# Fitting a helical minibinder to a bacterial plasmid stabilization protein

The site on this bacterial plasmid stabilization protein posed a mixed chemical problem. A target helix displayed a tryptophan and aliphatic side chains among several glutamates, while neighboring strands offered more nonpolar surface. A binder had to cover the greasy patches without burying carboxylates away from water or polar partners.

Target sequence: MKHIIVHSEAELELWQAVEYYEAKRVGLGLNLEQEVSHALADIQEAPDRWPKRSYGTICRLLRRFPYAIYYLEVQDVTWVVAVAHTSRRPYYWRNRMKSNI

Starting binder, 86 residues: MSEEVEKFVEKIAKKRFKRLGRIFKRLMRRVMKRLKDNPPGGPDSDDSDEIIQEAYKKFRKWFRKSLKRTIEQARIIAELLKKEEQ

Here is the predicted structure of the unmutated complex.
């Protein structure tokens, strides 16, 4: 089973999104977190099922929230580079692939 | 594990805990405000208190899991970087 590594900026995006939805309604941010967790488990099982995008990334849209998970498959690791709101500029996260975790 | 790897794991984990901790504190402040505005054992409505208390438990569990995962991820990363240098 491949390890999932979440880039620090992607993890921050997830937590900020959770906080945003929790301000809207109790439990809504937890629903977002749960959907992300399920999506990551699906990605571990079948990483090539979803569409390829630029910079070698694969994109998985969430069903109930306007967010997408962008990730790469490297060696034995799935690298999550972004948990991106769909209204953000395409590929704003591209520089994360050059550097830090 | 070498001292270099332990130092790297500590650095990465500390940075992530600091940033996530700020968000977690804000989430908990919101929960505490809701509990103050709807104290447990209110005369007419315990359902909202139960929903707020359940959210509190779930956020605490999520934060603890995230801390554990951060440490584990840092170890995996340190191993991968060590392989690249070899």

All structures and outcomes here were computed, with each verdict coming from a prediction and none from an experiment. Each variant was built on the best design so far, called the reference, and compared with it. Residues belong to the binder unless marked as the target's.

## Variant 1

The change p.Ile77Val, in helix 2, was predicted to improve binding greatly. Valine, one carbon smaller, still lay against target Ile5 and Ile101. Elsewhere, Leu27 reached target Trp15 and Trp62 reached target Leu14, while Leu80 left target Val77. The smaller side chain may have let the helices settle more closely. This variant became the reference.

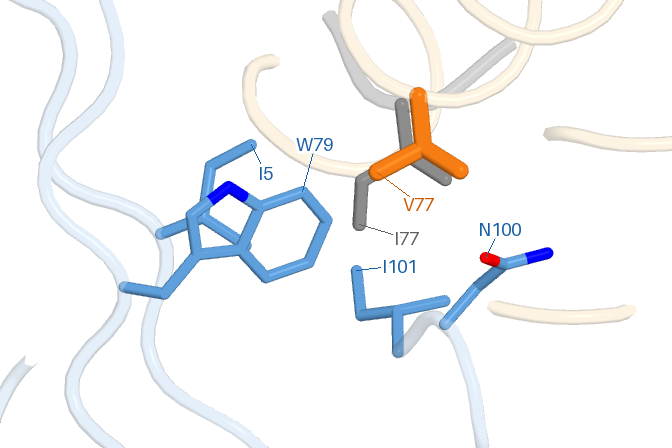
The p.Ile77Val site, with the old side chain gray, the new one orange, and target Ile5, Trp79, Asn100 and Ile101 blue. Dashes in these pictures mark polar contacts in a single prediction; the description keeps to bonds found in a majority of the models.

## Variant 2

With p.Phe59Tyr, p.Gln73His and p.Ile76Ala in helix 2, predicted binding was essentially unchanged. Tyr59 added a hydrogen bond to target Glu22, and position 73 switched its hydrogen bond from the backbone of target Val6 to that of Ser8. Ala76 exchanged target His3 for Trp79, and Arg16 lost its salt bridge to target Glu11. Gains and losses may have cancelled, and the reference stood.

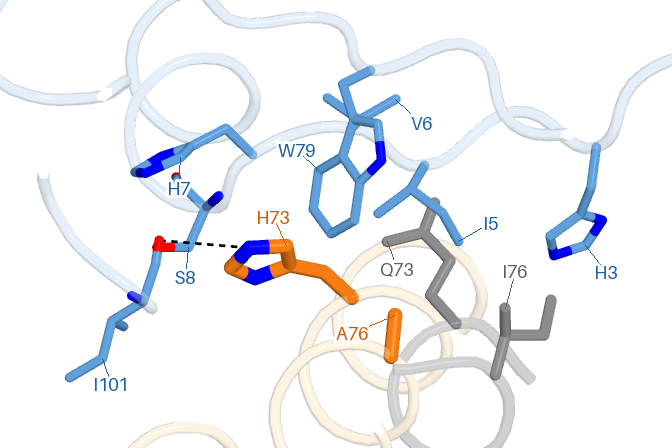
The changes p.Gln73His and p.Ile76Ala beside target His3, Ile5, Ser8 and Trp79.

## Variant 3

The calculation strongly disfavored p.Arg19Asn in helix 1 combined with p.Lys58Tyr in helix 2. Asn19 bonded to the backbone of target Ser8 but gave up the salt bridge to target Glu9. The binder shifted, and position 58 moved from target Leu30 to Glu19. Removing two positive charges near an acidic surface was a plausible cost.

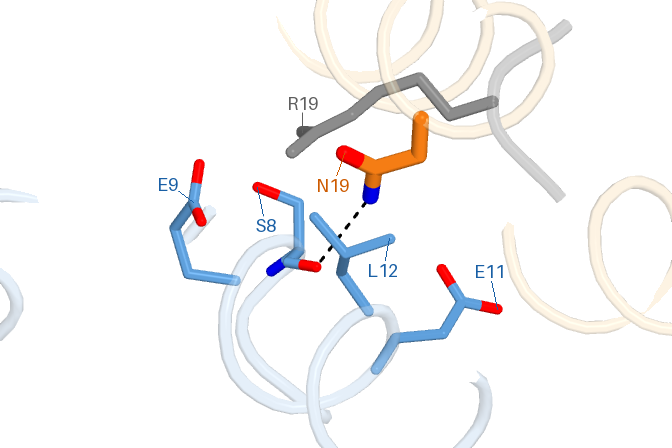
Position 19 in p.Arg19Asn, with target Ser8, Glu9, Glu11 and Leu12.

## Variant 4

Together, p.Arg30Asn, p.Ala55Lys and p.Lys58Tyr were predicted to be very harmful. On helix 2, Lys55 settled against target Val26, Gly27 and Leu30, and Tyr58 hydrogen-bonded to target Glu33. On helix 1, however, position 30 lost target Ala23 and Leu27 lost target Trp15. The added contacts apparently could not compensate.

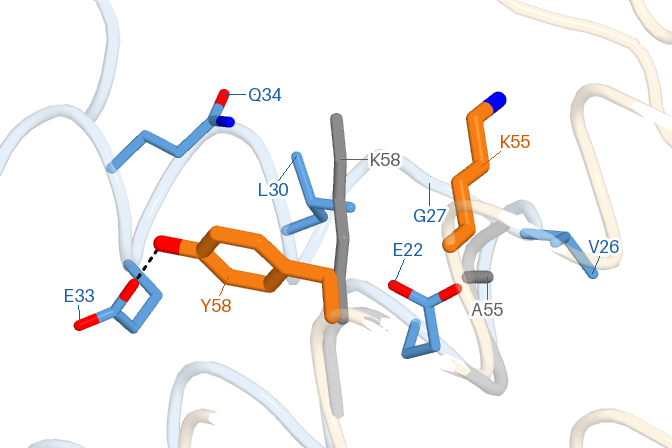
The changes p.Lys58Tyr and p.Ala55Lys near target Val26, Leu30 and Glu33.

## Variant 5

Predicted binding was sharply reduced by p.Arg26Val with p.Phe59Asp, and the binder could not be placed reliably. In the reference, Arg26 on helix 1 paired with target Glu19, while Phe59 covered target Val18, Glu22 and Leu30. Losing a salt bridge and putting a carboxylate near that patch probably both hurt.

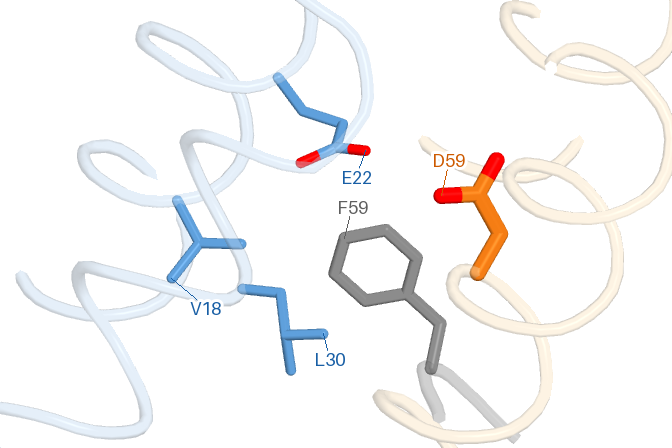
The p.Phe59Asp site with target Val18, Glu22 and Leu30.

## Variant 6

The helix 2 combination p.Phe59Tyr, p.Thr70Ile and p.Gln73His was favored by the calculation. In a shifted pose, the Tyr59 hydroxyl bonded to target Glu22, and His73 kept only the contact with target Ile5. Whereas Thr70 had grazed target Glu11, Ile70 rested on target Trp15. Since variant 2 shared two of these changes, the advantage may have come from adding Ile70, keeping Ile76, or both. All three changes were carried forward.

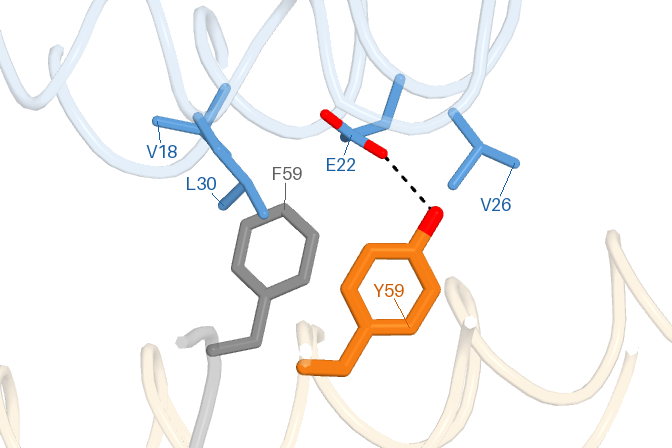
The change p.Phe59Tyr among target Val18, Glu22, Val26 and Leu30.

## Variant 7

Near the end of helix 2, p.Leu80Ile was predicted to be harmless but no real gain. Isoleucine firmed up a marginal contact with target Val77, while Lys83 lost its salt bridge to target Asp76, possibly an even trade. The reference kept leucine.

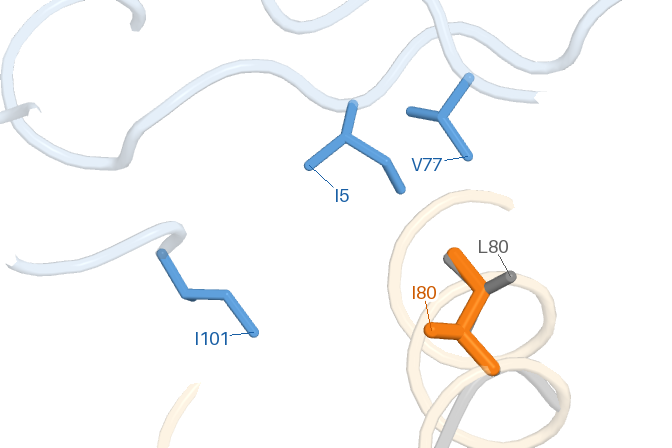
The p.Leu80Ile site beside target Ile5, Val77 and Ile101.

## Variant 8

Pairing p.Arg19Phe with p.Arg69Met was expected to reduce affinity severely, and no dependable complex emerged. Arg19 had formed a salt bridge with target Glu9, and Arg69, on helix 2, another with target Glu33. Neither nonpolar replacement could supply that charge, which likely contributed.

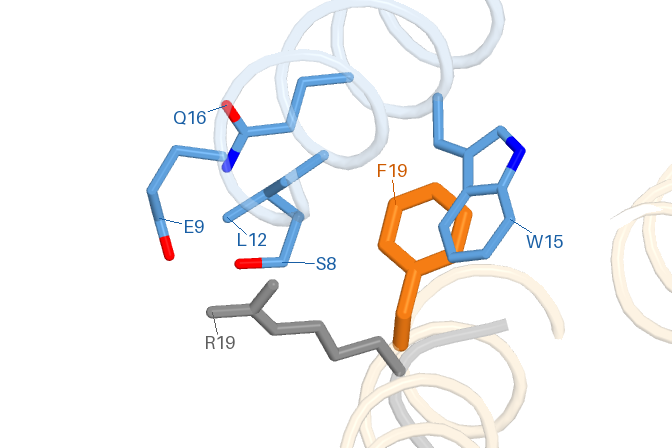
The change p.Arg19Phe, overlaid on the reference pose, near target Ser8, Glu9, Leu12 and Trp15.

## Variant 9

The changes p.Arg34Lys in helix 1 and p.His73Gly in helix 2 were predicted to impair binding greatly. Lys34 preserved the hydrogen bond to the backbone of target Ala23, but Gly73 hardly reached target Ile5. The binder moved, and Arg16 lost its bonds to target Val6 and Glu11. Glycine, which removes packing and weakens helices, seemed the likelier cause, though it was not tested alone.

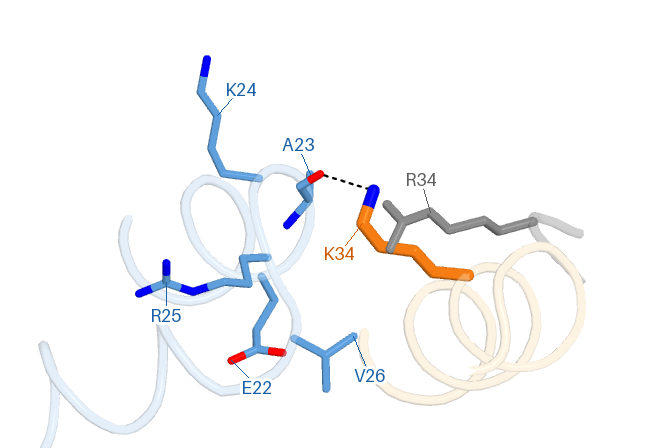
The p.Arg34Lys site with target Glu22, Ala23 and Val26.

## Variant 10

The set p.Phe8Met, p.Leu81Glu and p.Lys83Ser was heavily disfavored by the calculation. Phe8 on helix 1 had leaned on target Ile101, which Leu81 on helix 2 also brushed, and Lys83 had paired with target Asp76. No replacement held a stable target contact, suggesting that these outlying positions mattered to the interface or the fold.

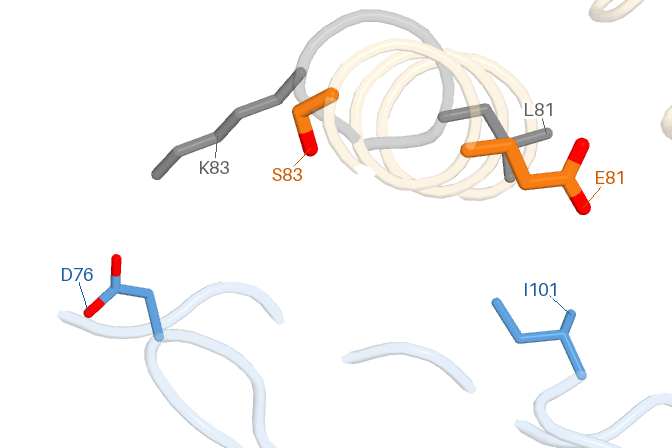
The changes p.Lys83Ser and p.Leu81Glu near target Asp76 and Ile101.

## Variant 11

With p.Arg26Tyr and p.Lys58Met, predicted binding was much reduced and the binder's placement became uncertain. Lys58 had only skimmed target Leu30, whereas Arg26 had formed a salt bridge with target Glu19. As in variant 5, losing that pair was a reasonable but unisolated explanation.

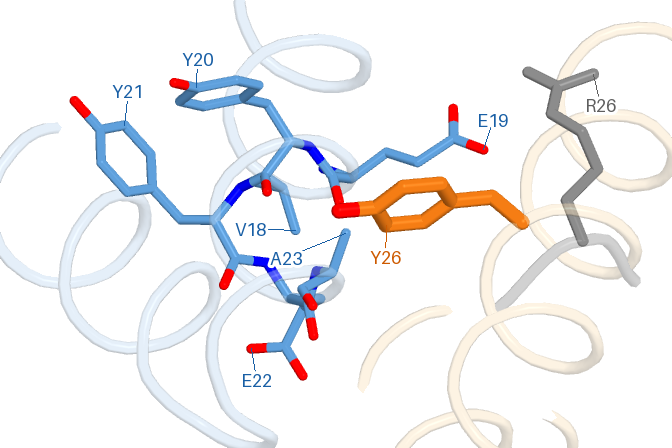
The change p.Arg26Tyr, superimposed on the reference pose, near target Glu19, Glu22 and Ala23.

## Variant 12

On its own, p.Ser66Phe in helix 2 was predicted to be very harmful, leaving no trustworthy pose. Serine had sat directly against target Trp15, where there was probably too little room for a phenyl ring.

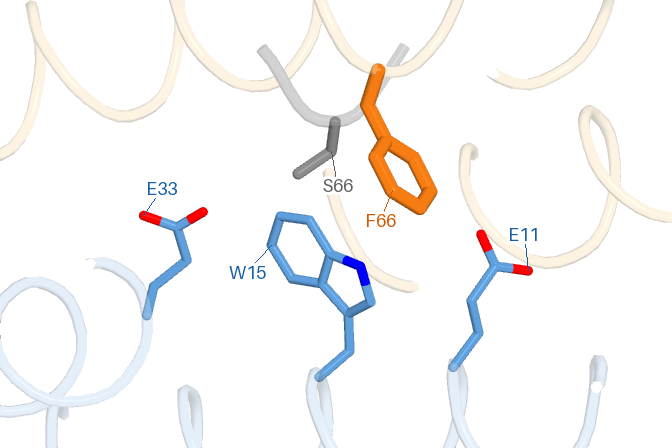
The p.Ser66Phe site among target Glu11, Trp15 and Glu33.

## Variant 13

A large loss of affinity was expected from p.Arg16Phe with p.Arg69Tyr, and no convincing complex was found. Arg16 on helix 1 had bonded to the backbone of target Val6 and paired with target Glu11, while Arg69 had paired with target Glu33. Uncharged rings presumably suited these acidic surroundings poorly.

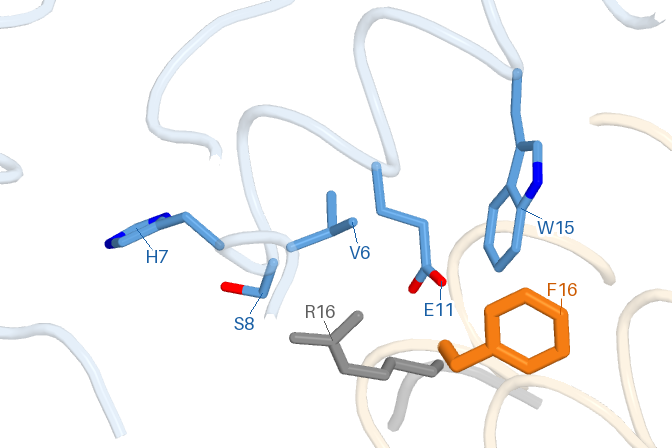
The change p.Arg16Phe, placed on the reference pose, beside target Val6, Ser8 and Glu11.

## Variant 14

Combining p.Arg30Tyr, p.Tyr59Asn and p.His73Leu was predicted to impair binding severely. The original residues had provided a salt bridge to target Glu19, a hydrogen bond to target Glu22 and packing against target Ile5, respectively. Without a reliable pose, the cost could not be divided among them.

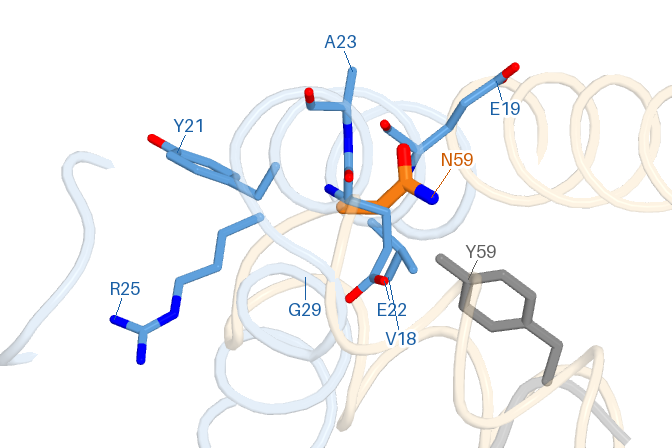
The change p.Tyr59Asn, overlaid on the reference pose, near target Val18, Glu19 and Glu22.

## Variant 15

The calculation strongly disfavored p.Leu27Arg and p.Arg30Ile in helix 1 together with p.Val77His, and left the pose unresolved. Leu27 had lain against target Glu19 and Glu22, Arg30 had paired with target Glu19, and Val77 had touched target Ile101. Crowding at positions 27 and 77, or the missing salt bridge, could have been responsible.

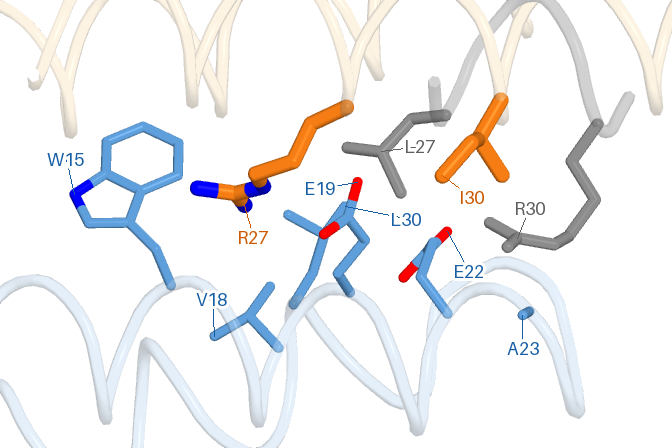
The changes p.Leu27Arg and p.Arg30Ile with target Trp15, Glu19, Glu22 and Ala23.

## Variant 16

Predicted binding was improved by p.Leu27Ile with p.Arg29Lys, both in helix 1. Ile27 kept target Glu19 and Glu22 and added target Trp15, while position 29 had no lasting target contact before or after. As the binder shifted, Phe24 met target Trp15 and Leu20 met target Leu12, although Arg16 released target Val6 and Glu11. Better nonpolar packing may have outweighed those polar losses. Both changes entered the reference.

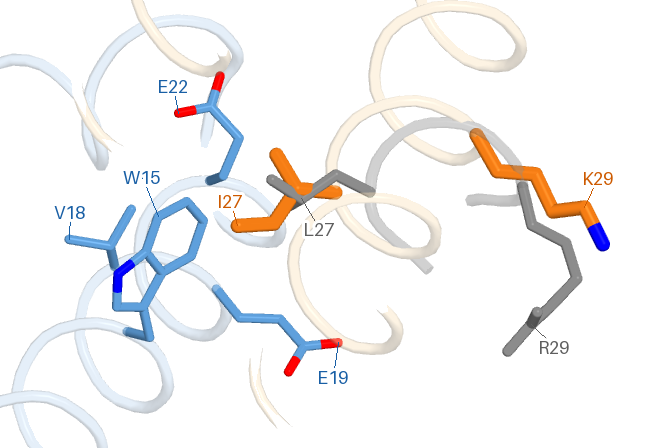
The changes p.Leu27Ile and p.Arg29Lys, shown with target Trp15, Val18, Glu19 and Glu22.

## Variant 17

The helix 1 change p.Asp37Glu left predicted binding about the same. The charge was conserved and neither side chain engaged the target steadily, consistent with a neutral result. The change was not kept.

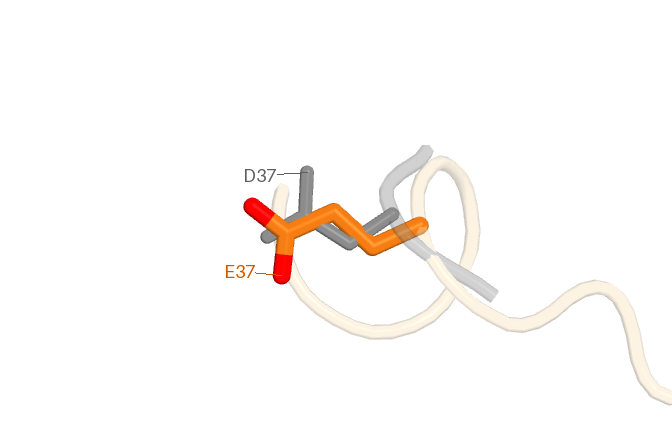
The p.Asp37Glu site, with no target residue near enough to draw.

## Variant 18

In helix 2, p.Ile76Ala with p.Leu80Ile was predicted to be harmful. Ala76 retained target Ile5 but lost target Trp79, and position 80 lost its faint contact with target Ser99. Phe24 and Ile27 also came off target Trp15. Each change had appeared in a neutral variant earlier, so their cost probably depended on context. The reference stood.

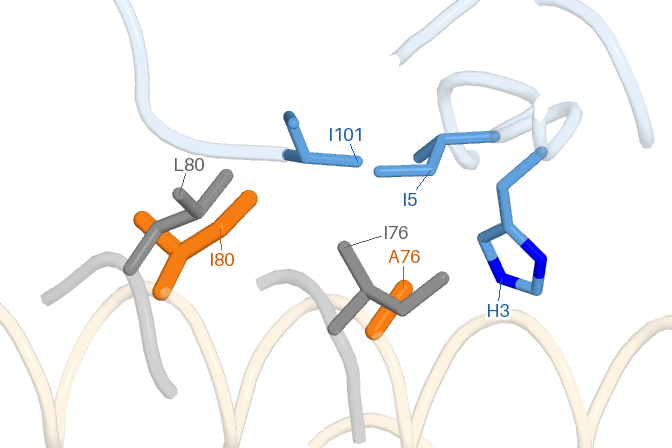
The changes p.Ile76Ala and p.Leu80Ile near target His3, Ile5 and Ile101, with the old binder laid onto the new pose.

## Variant 19

The change p.Ser66Gly was expected to reduce affinity. In this reference, Ser66 hydrogen-bonded to target Glu11 and Trp15, and glycine held neither. The pose shifted, restoring the bonds from Arg16 to target Val6 and Glu11 but separating Phe24 and Ile27 from target Trp15. The missing hydroxyl and a more flexible helix were both plausible causes, and serine was retained.

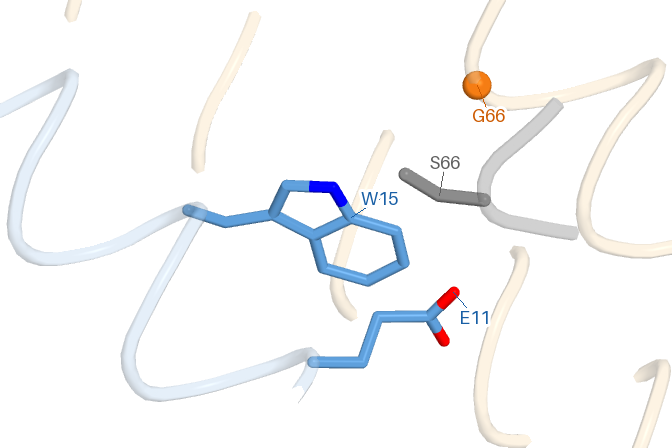
The p.Ser66Gly site beside target Glu11 and Trp15.

## The final design and what the target asks of a binder

Variant 16 was the best design overall, with predicted binding far better than at the start. It carried p.Leu27Ile, p.Arg29Lys, p.Phe59Tyr, p.Thr70Ile, p.Gln73His and p.Ile77Val.

Final sequence: MSEEVEKFVEKIAKKRFKRLGRIFKRIMKRVMKRLKDNPPGGPDSDDSDEIIQEAYKKYRKWFRKSLKRIIEHARIVAELLKKEEQ

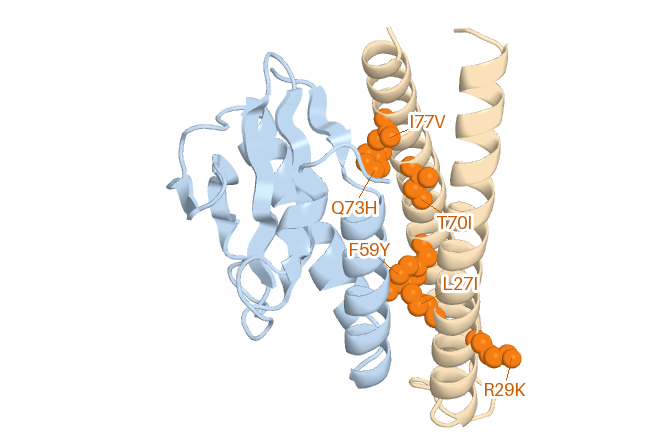
The whole final complex, with the target pale blue, the binder pale orange, and side chains that differ from the start as orange spheres.

The predictions favored a nonpolar cradle for target Trp15, built from Leu20, Ile23, Phe24, Ile27, Tyr59, Trp62 and Phe63, with Tyr59 also offering a hydroxyl to target Glu22. Beside it, position 66 preferred small, polar serine to either phenylalanine or glycine. Along the target strands, His73 and Ile76 covered target Ile5 and Trp79. Valine in place of isoleucine at position 77 was the only gain traced to a single change.

Around this core, the predictions favored arginines facing the acids: Arg19 with target Glu9, Arg26 with target Glu19 and Arg69 with target Glu11 in the final pose. Every variant that removed the charge at position 16, 19, 26, 30 or 69 was strongly disfavored, though always alongside other changes. The calculations thus argued against neutralizing that rim and against bulk or glycine at position 66, and, less directly, against small polar residues at 59 or glycine at 73.